Interviewer: The target here is the nitrite reductase small subunit NirD from Actinomycetes, possibly just one domain of it. The binder is a 72-residue minibinder. The sequences, each numbered from its first residue:
Target: MTLTADNPTLVDLAWTDVCSLTDLEPEWGEAALLDGRQLAVFRLWDDQVVITSNLDPRTGSAVISRGIVGTRSGCPTVASPLHKESYSLITGECFGNPDLRLQIYLARVVAGRVQVAL
Starting binder: SEEEEKKEMQRLVKIAFILANKIIAGRASEKEKEEFLSILDKILEYAKKHGDKDLERMHKIYREIAELFFNQ
Where does the binder sit, and how are changes judged?

Designer: Helices 1 and 3 lie across a mostly hydrophobic patch on the target. Binder Phe17 is central, touching target Leu44, Gln48, Val50, Pro76 and Ile90. Binder Phe69 covers target Leu13, Trp15 and Leu106. Near target Glu93 the surface turns polar, and binder Arg57 forms a salt bridge there. No binding has been measured: the structures and every effect described are a model's predictions. Each trial starts from the reference, the best design so far, and its swaps are carried forward only if computed binding improves.

Interviewer: Trial 1 swaps arginine 27 to valine, in a loop, and phenylalanine 69 to threonine, on helix 3. What happens?

Designer: Computed binding goes down. Arg27 hydrogen-bonds to the backbone of target Val109, and Val27 has no steady contact. Phe69 leaves Leu13, Trp15 and Leu106, while Thr69 touches only Leu10. Threonine is probably too small to fill the space of an aromatic ring, though the two swaps aren't separated.

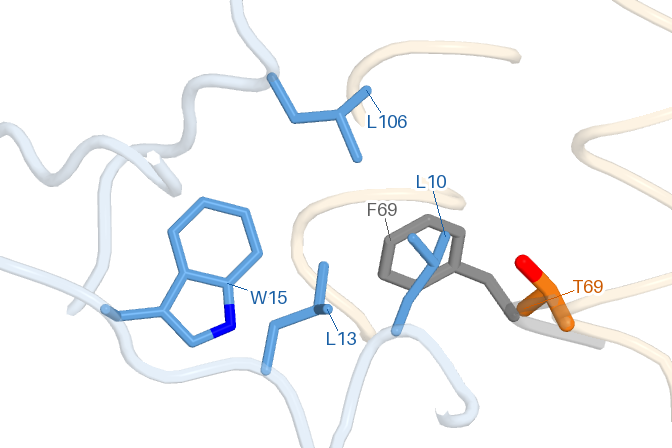
Phenylalanine 69 to threonine, with the old side chain gray, the new one orange and target residues Leu10, Leu13, Trp15 and Leu106 blue. Each close-up shows one of several predicted models, with close polar atoms joined by dashes; the description keeps to bonds found in a majority of the models.

Interviewer: Trial 2 puts methionine at both arginine 57 and phenylalanine 69, and changes glutamate 67 to serine. All three are on helix 3.

Designer: Predicted affinity decreases. Arg57 packs on target Thr91 and Glu93 and pairs with Glu93's charge; Met57 keeps only Thr91. Met69, like threonine before it, ends up on Leu10. Residue 67 has no steady contact either way. An uncharged side chain can't replace the salt bridge, which likely contributes to the loss.

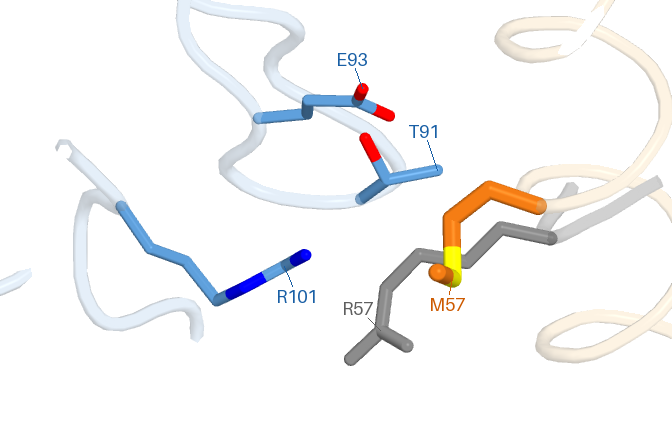
Arginine 57 to methionine, beside target Thr91, Glu93 and Arg101.

Interviewer: Trial 3 stays on helix 3: arginine 57 to glutamate, methionine 58 to arginine, glutamate 64 to tyrosine.

Designer: This is predicted to destabilize the complex severely. The model can't place the variant with confidence, so its new contacts are unknown. In the reference, Met58 packs on target Cys75 and Ile90, and Glu64 only grazes Leu3. The likeliest problem is charge: Glu57 would face target Glu93, negative against negative.

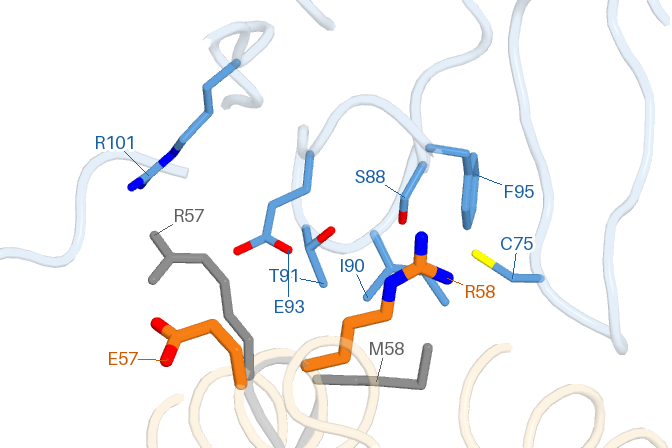
Arginine 57 to glutamate and methionine 58 to arginine, laid onto the earlier design's pose near target Cys75, Ile90, Glu93 and Arg101.

Interviewer: Trial 4 combines glutamine 10 to asparagine on helix 1 with arginine 57 to glutamine and glutamate 67 to tyrosine on helix 3.

Designer: Predicted affinity is much lower. Asn10 still touches target Ser73, as Gln10 does, and residue 67 stays out of contact. Gln57 even keeps its packing on Thr91 and Glu93, but it has no charge for the salt bridge, a plausible part of the loss. Arg27 also loses its bond to Val109's backbone, while Ile61 gains Leu3.

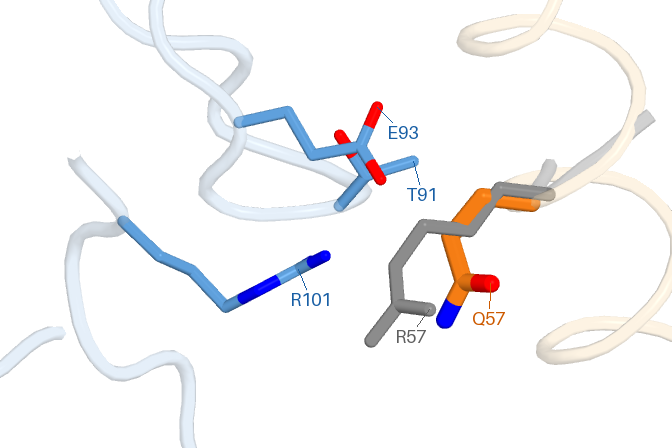
Arginine 57 to glutamine, beside target Thr91, Glu93 and Arg101.

Interviewer: Trial 5 changes tyrosine 62 to serine and glutamate 64 to aspartate, both on helix 3.

Designer: Computed binding falls a long way. Tyr62 packs on target Ile90, which Ser62 hardly reaches, and Asp64 loses the faint touch on Leu3. Val13 and Met58 both let go of Cys75, and Arg57 leaves Thr91. A new salt bridge from Arg27 to target Asp47 doesn't make up for it. Serine is probably too small and polar to cover Ile90.

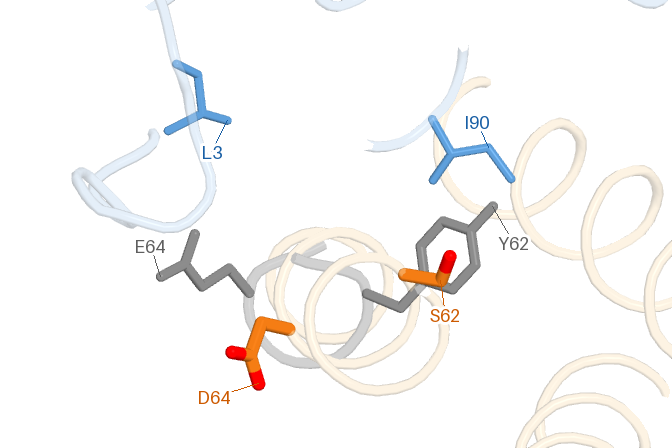
Tyrosine 62 to serine and glutamate 64 to aspartate, near target Leu3 and Ile90.

Interviewer: In trial 6, valine 13 on helix 1 becomes isoleucine and arginine 57 becomes phenylalanine.

Designer: Predicted affinity decreases sharply, and the variant has no trustworthy pose. Val13 normally packs on target Gly74 and Cys75. Isoleucine is a modest enlargement, whereas Phe57 gives up the charge that pairs with Glu93. That second loss seems the likelier cause, but the trial can't prove it.

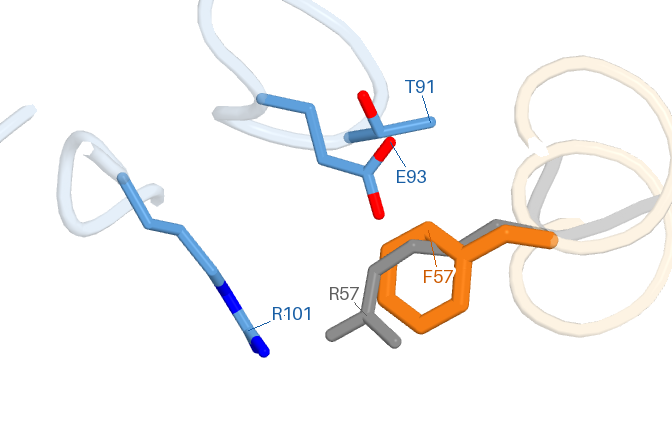
Arginine 57 to phenylalanine, laid onto the earlier design's pose near target Thr91, Glu93 and Arg101.

Interviewer: Trial 7 is asparagine 21 to valine on helix 1, with isoleucine 65 to leucine on helix 3.

Designer: The pair is predicted to destabilize the complex strongly. Asn21 packs on target Gln48, while Ile65 barely meets Leu3. The modelled pose is too uncertain to show what replaces those contacts. Perhaps valine suffers from lacking a polar group to offer Gln48.

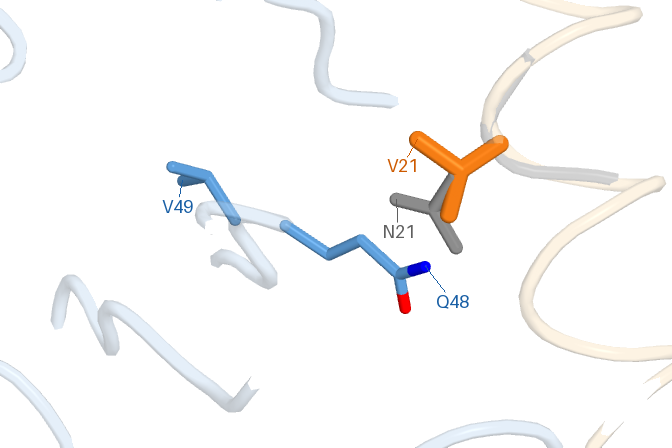
Asparagine 21 to valine, beside target Gln48 and Val49.

Interviewer: Trial 8 enlarges the central residue, phenylalanine 17 to tryptophan, and changes tyrosine 62 to aspartate.

Designer: Computed binding drops steeply, again without a reliable pose. Both positions meet target Ile90 in the reference, and Phe17 also covers Leu44, Gln48, Val50 and Pro76. Asp62 would set a negative charge against a greasy side chain, a probable penalty. Whether tryptophan is also too bulky can't be told from this pair.

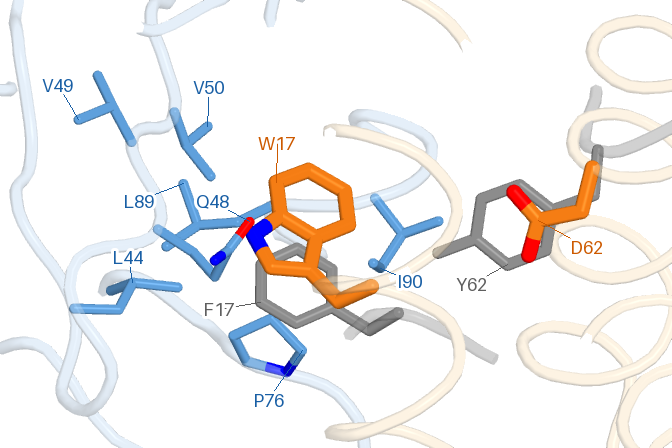
Phenylalanine 17 to tryptophan and tyrosine 62 to aspartate, around target Leu44, Gln48, Val50, Pro76 and Ile90.

Interviewer: Trial 9 has glutamine 10 to tyrosine and phenylalanine 69 to leucine.

Designer: Predicted affinity is far lower. Tyr10 keeps the contact with target Ser73. Leu69 trades Leu13, Trp15 and Leu106 for Leu10 alone, and Met58 slips off Cys75. Leucine is hydrophobic, so greasiness alone doesn't seem to be enough at 69; the missing aromatic ring may matter.

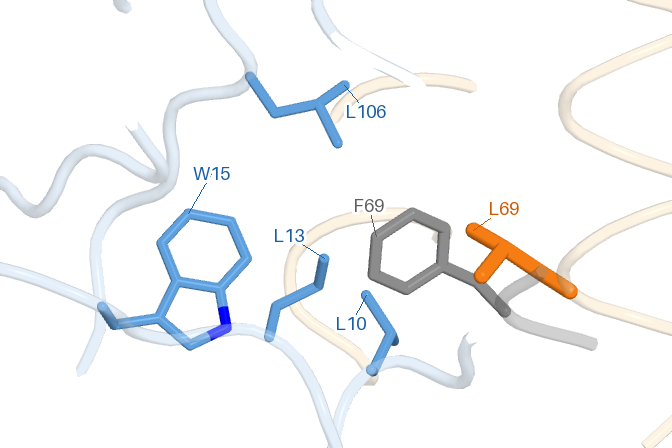
Phenylalanine 69 to leucine, with target Leu10, Leu13, Trp15 and Leu106.

Interviewer: Trial 10 swaps isoleucine 18 to leucine on helix 1 and arginine 57 to tyrosine.

Designer: Computed binding goes far down, with no dependable pose. Ile18 only skims target Gln48, and leucine is close to it in size. Tyr57, though, has no positive charge for Glu93, which is the more likely reason.

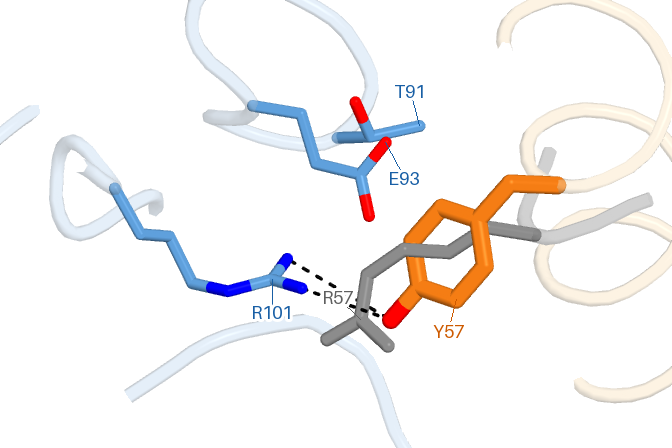
Arginine 57 to tyrosine, beside target Thr91, Glu93 and Arg101.

Interviewer: In trial 11, phenylalanine 17 becomes lysine and isoleucine 61, on helix 3, becomes alanine.

Designer: The complex is predicted to be heavily destabilized, and the model is unsure of its arrangement. Lys17 would bring a charge to the patch formed by target Leu44, Val50, Pro76 and Ile90, which probably costs a lot. Ile61 packs on target Met1 and Thr91, and alanine has less to reach them with.

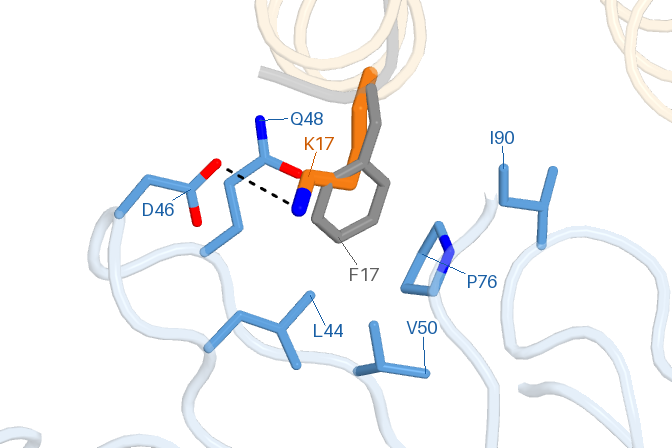
Phenylalanine 17 to lysine, among target Leu44, Asp46, Gln48, Val50, Pro76 and Ile90.

Interviewer: Trial 12 is alanine 25 to leucine on helix 1, plus tyrosine 62 to aspartate again.

Designer: Predicted affinity plunges, and the pose can't be trusted. Ala25 lightly brushes target Arg108, Val109 and Val110, so a larger residue might crowd them. But Asp62 also appears in trial 8, with a similarly poor result, so neither swap can be blamed alone.

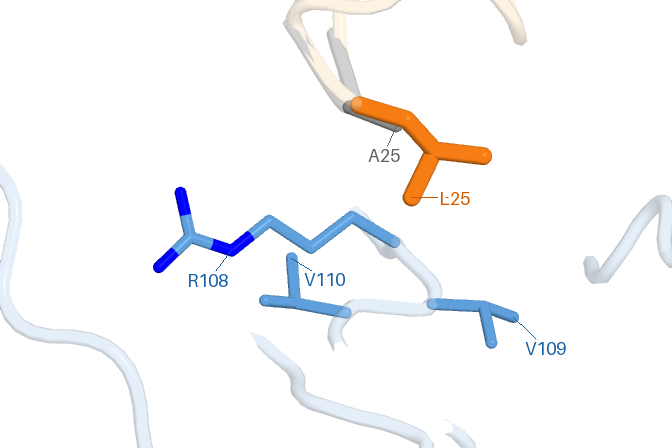
Alanine 25 to leucine, laid onto the earlier design's pose near target Arg108, Val109 and Val110.

Interviewer: Trial 13 puts isoleucine at phenylalanine 17 and tyrosine at methionine 58.

Designer: Computed binding is much reduced, and no clear pose emerges. Isoleucine keeps position 17 hydrophobic but loses the ring that spans five target residues. Tyr58 replaces a flexible side chain resting on Cys75 and Ile90. The loss of Phe17's shape is a reasonable suspect, not an established one.

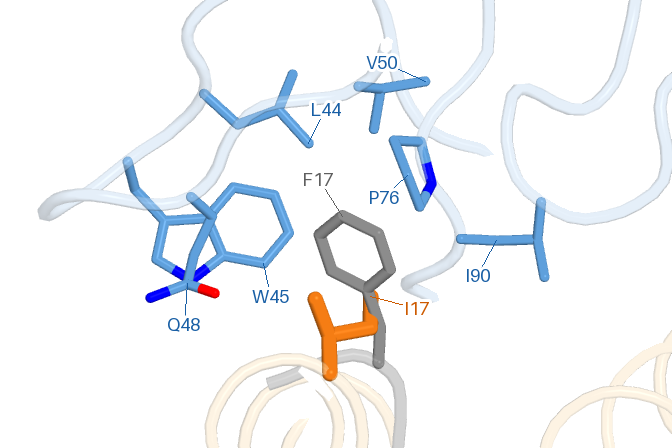
Phenylalanine 17 to isoleucine, around target Leu44, Trp45, Gln48, Val50, Pro76 and Ile90.

Interviewer: Trial 14 has three: lysine 14 to glutamate and isoleucine 18 to phenylalanine on helix 1, and phenylalanine 69 to lysine.

Designer: A large predicted loss of affinity follows, with the pose unresolved. Lys14 packs on target Trp45 in the reference, and Ile18 scarcely touches Gln48. Lys69 would place a charge among Leu13, Trp15 and Leu106, which likely hurts, though three swaps together hide their separate shares.

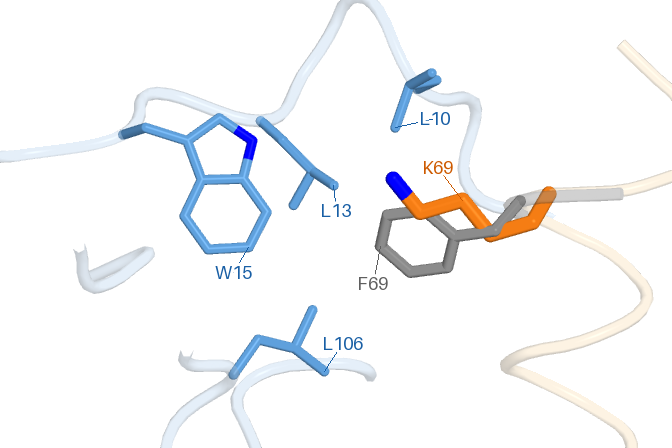
Phenylalanine 69 to lysine, laid onto the earlier design's pose near target Leu10, Leu13, Trp15 and Leu106.

Interviewer: Trial 15 swaps isoleucine 18 to tyrosine, arginine 57 to glycine and glutamate 64 to methionine.

Designer: This too is predicted to destabilize the complex greatly, and the model settles on no firm pose. Positions 18 and 64 make only marginal contacts to begin with. Glycine has no side chain, so it can neither pack on Thr91 nor pair with Glu93, probably a major part of the loss.

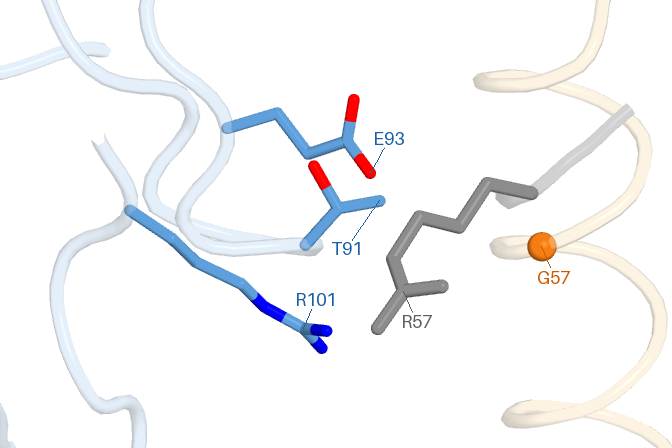
Arginine 57 to glycine, beside target Thr91, Glu93 and Arg101.

Interviewer: Trial 16 combines glutamine 10 to serine, glutamate 64 to proline and phenylalanine 69 to leucine.

Designer: Predicted affinity is drastically lower, and the binder shifts on the target. Ser10 still finds Ser73, but Leu69 and Pro64 have no steady contacts, and Arg27 loses Val109's backbone. Proline fits poorly within a helix, which may explain part of this.

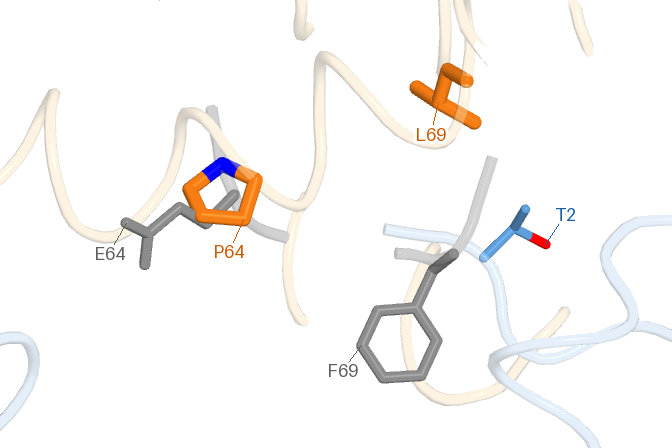
Phenylalanine 69 to leucine and glutamate 64 to proline, the old binder laid onto the new pose, with target Thr2.

Interviewer: Trial 17 swaps aspartate 54 to histidine, isoleucine 61 to valine and glutamate 64 to glutamine, all on helix 3.

Designer: Computed binding goes up, so all three swaps enter the reference. Asp54 hydrogen-bonds to target Thr91 but sits near Glu93, with like charges. His54 hydrogen-bonds to Glu93 and packs on Phe95. Removing that repulsion is a likely benefit. Val61 keeps Thr91 but drops Met1, Gln64 loses its faint touch on Leu3, and Arg57 no longer packs on Thr91. The individual contributions remain unknown.

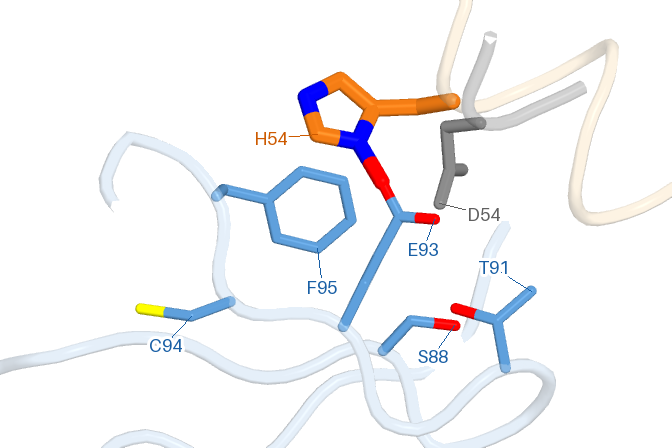
Aspartate 54 to histidine, near target Ser88, Thr91, Glu93, Cys94 and Phe95.

Interviewer: From that new reference, trial 18 changes isoleucine 15 to arginine and asparagine 21 to glutamine on helix 1, and tyrosine 62 to phenylalanine.

Designer: Predicted affinity is essentially unchanged, so the reference stands. Gln21 still packs on Gln48 but exchanges its hydrogen bond there for one to Val49's backbone. Phe62 packs on Ile90 just as tyrosine does, suggesting that the ring matters more than the hydroxyl. Residue 15 makes no steady contact, and Phe17 loses a contact with Trp45.

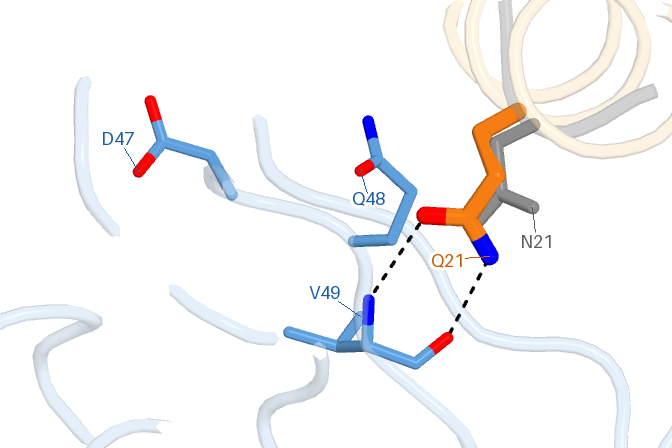
Asparagine 21 to glutamine, beside target Asp47, Gln48 and Val49.

Interviewer: Trial 19 repeats asparagine 21 to glutamine, now with methionine 58 to isoleucine.

Designer: The pair is predicted to stabilize the complex, and it becomes the reference. Gln21 makes the same exchange as in trial 18, and Phe17 again leaves Trp45. Ile58 stays on Ile90. His54 gives up its bond to Glu93, gains one to Ser88 and packs on Ser88 and Cys75. Ile58 may help, since Gln21 also appears in the level result of trial 18, but other swaps were present there. The contacts don't settle it.

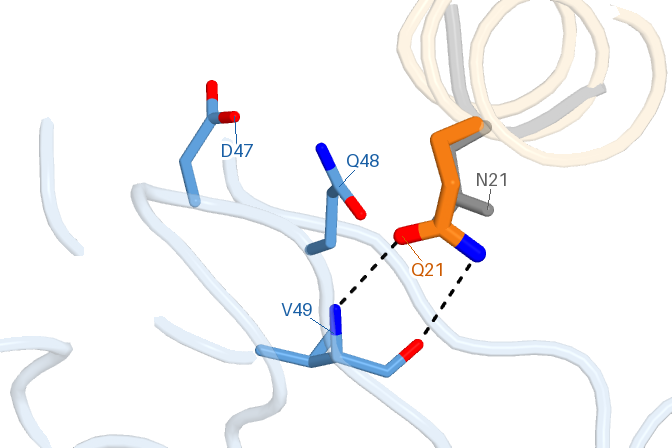
Asparagine 21 to glutamine, as made in trial 19, with target Asp47, Gln48 and Val49.

Interviewer: Which design is best overall, then?

Designer: The one from trial 19, with five swaps relative to the start: Gln21, His54, Ile58, Val61 and Gln64. Its predicted affinity is far higher than the starting design's, and its modelled interface is confident.
Final binder: SEEEEKKEMQRLVKIAFILAQKIIAGRASEKEKEEFLSILDKILEYAKKHGDKHLERIHKVYRQIAELFFNQ

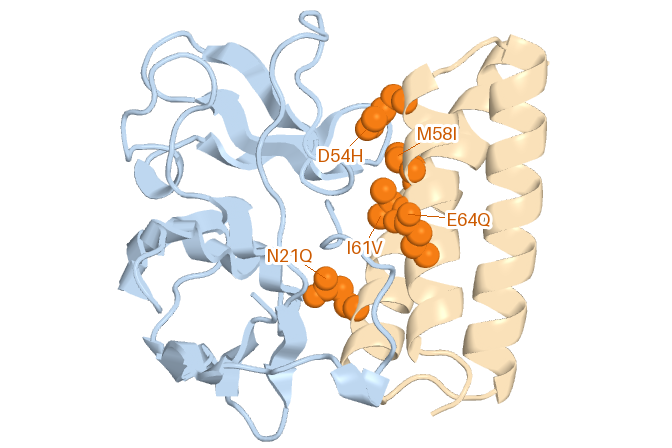
The whole final complex, target pale blue and binder pale orange, with the side chains that differ from the start as orange spheres.

Interviewer: What does this target want from a binder?

Designer: The predictions favor an aromatic anchor at each end of the patch. Phe17 covers target Leu44, Gln48, Val50, Pro76 and Ile90; tryptophan, lysine and isoleucine all come with large losses. Phe69 covers Leu13, Trp15 and Leu106; threonine, methionine, leucine and lysine all appear in weaker designs. Position 62 seems to need a ring over Ile90: phenylalanine is tolerated, while serine and aspartate accompany steep losses.

Position 57 favors arginine, opposite Glu93. Six replacements, none positively charged, all come with lower computed binding. At 54, histidine looks better than aspartate, whose charge sits close to Glu93. Position 58 suits a hydrophobic residue on Ile90, with isoleucine in the best design and arginine and tyrosine in poor ones. At 21, a polar side chain that reaches Gln48 and Val49's backbone looks suitable.

So avoid charges on the greasy patch, negative charge near Glu93, and proline within helix 3. Every one of these swaps was tried in company, so these are predicted tendencies, not isolated effects.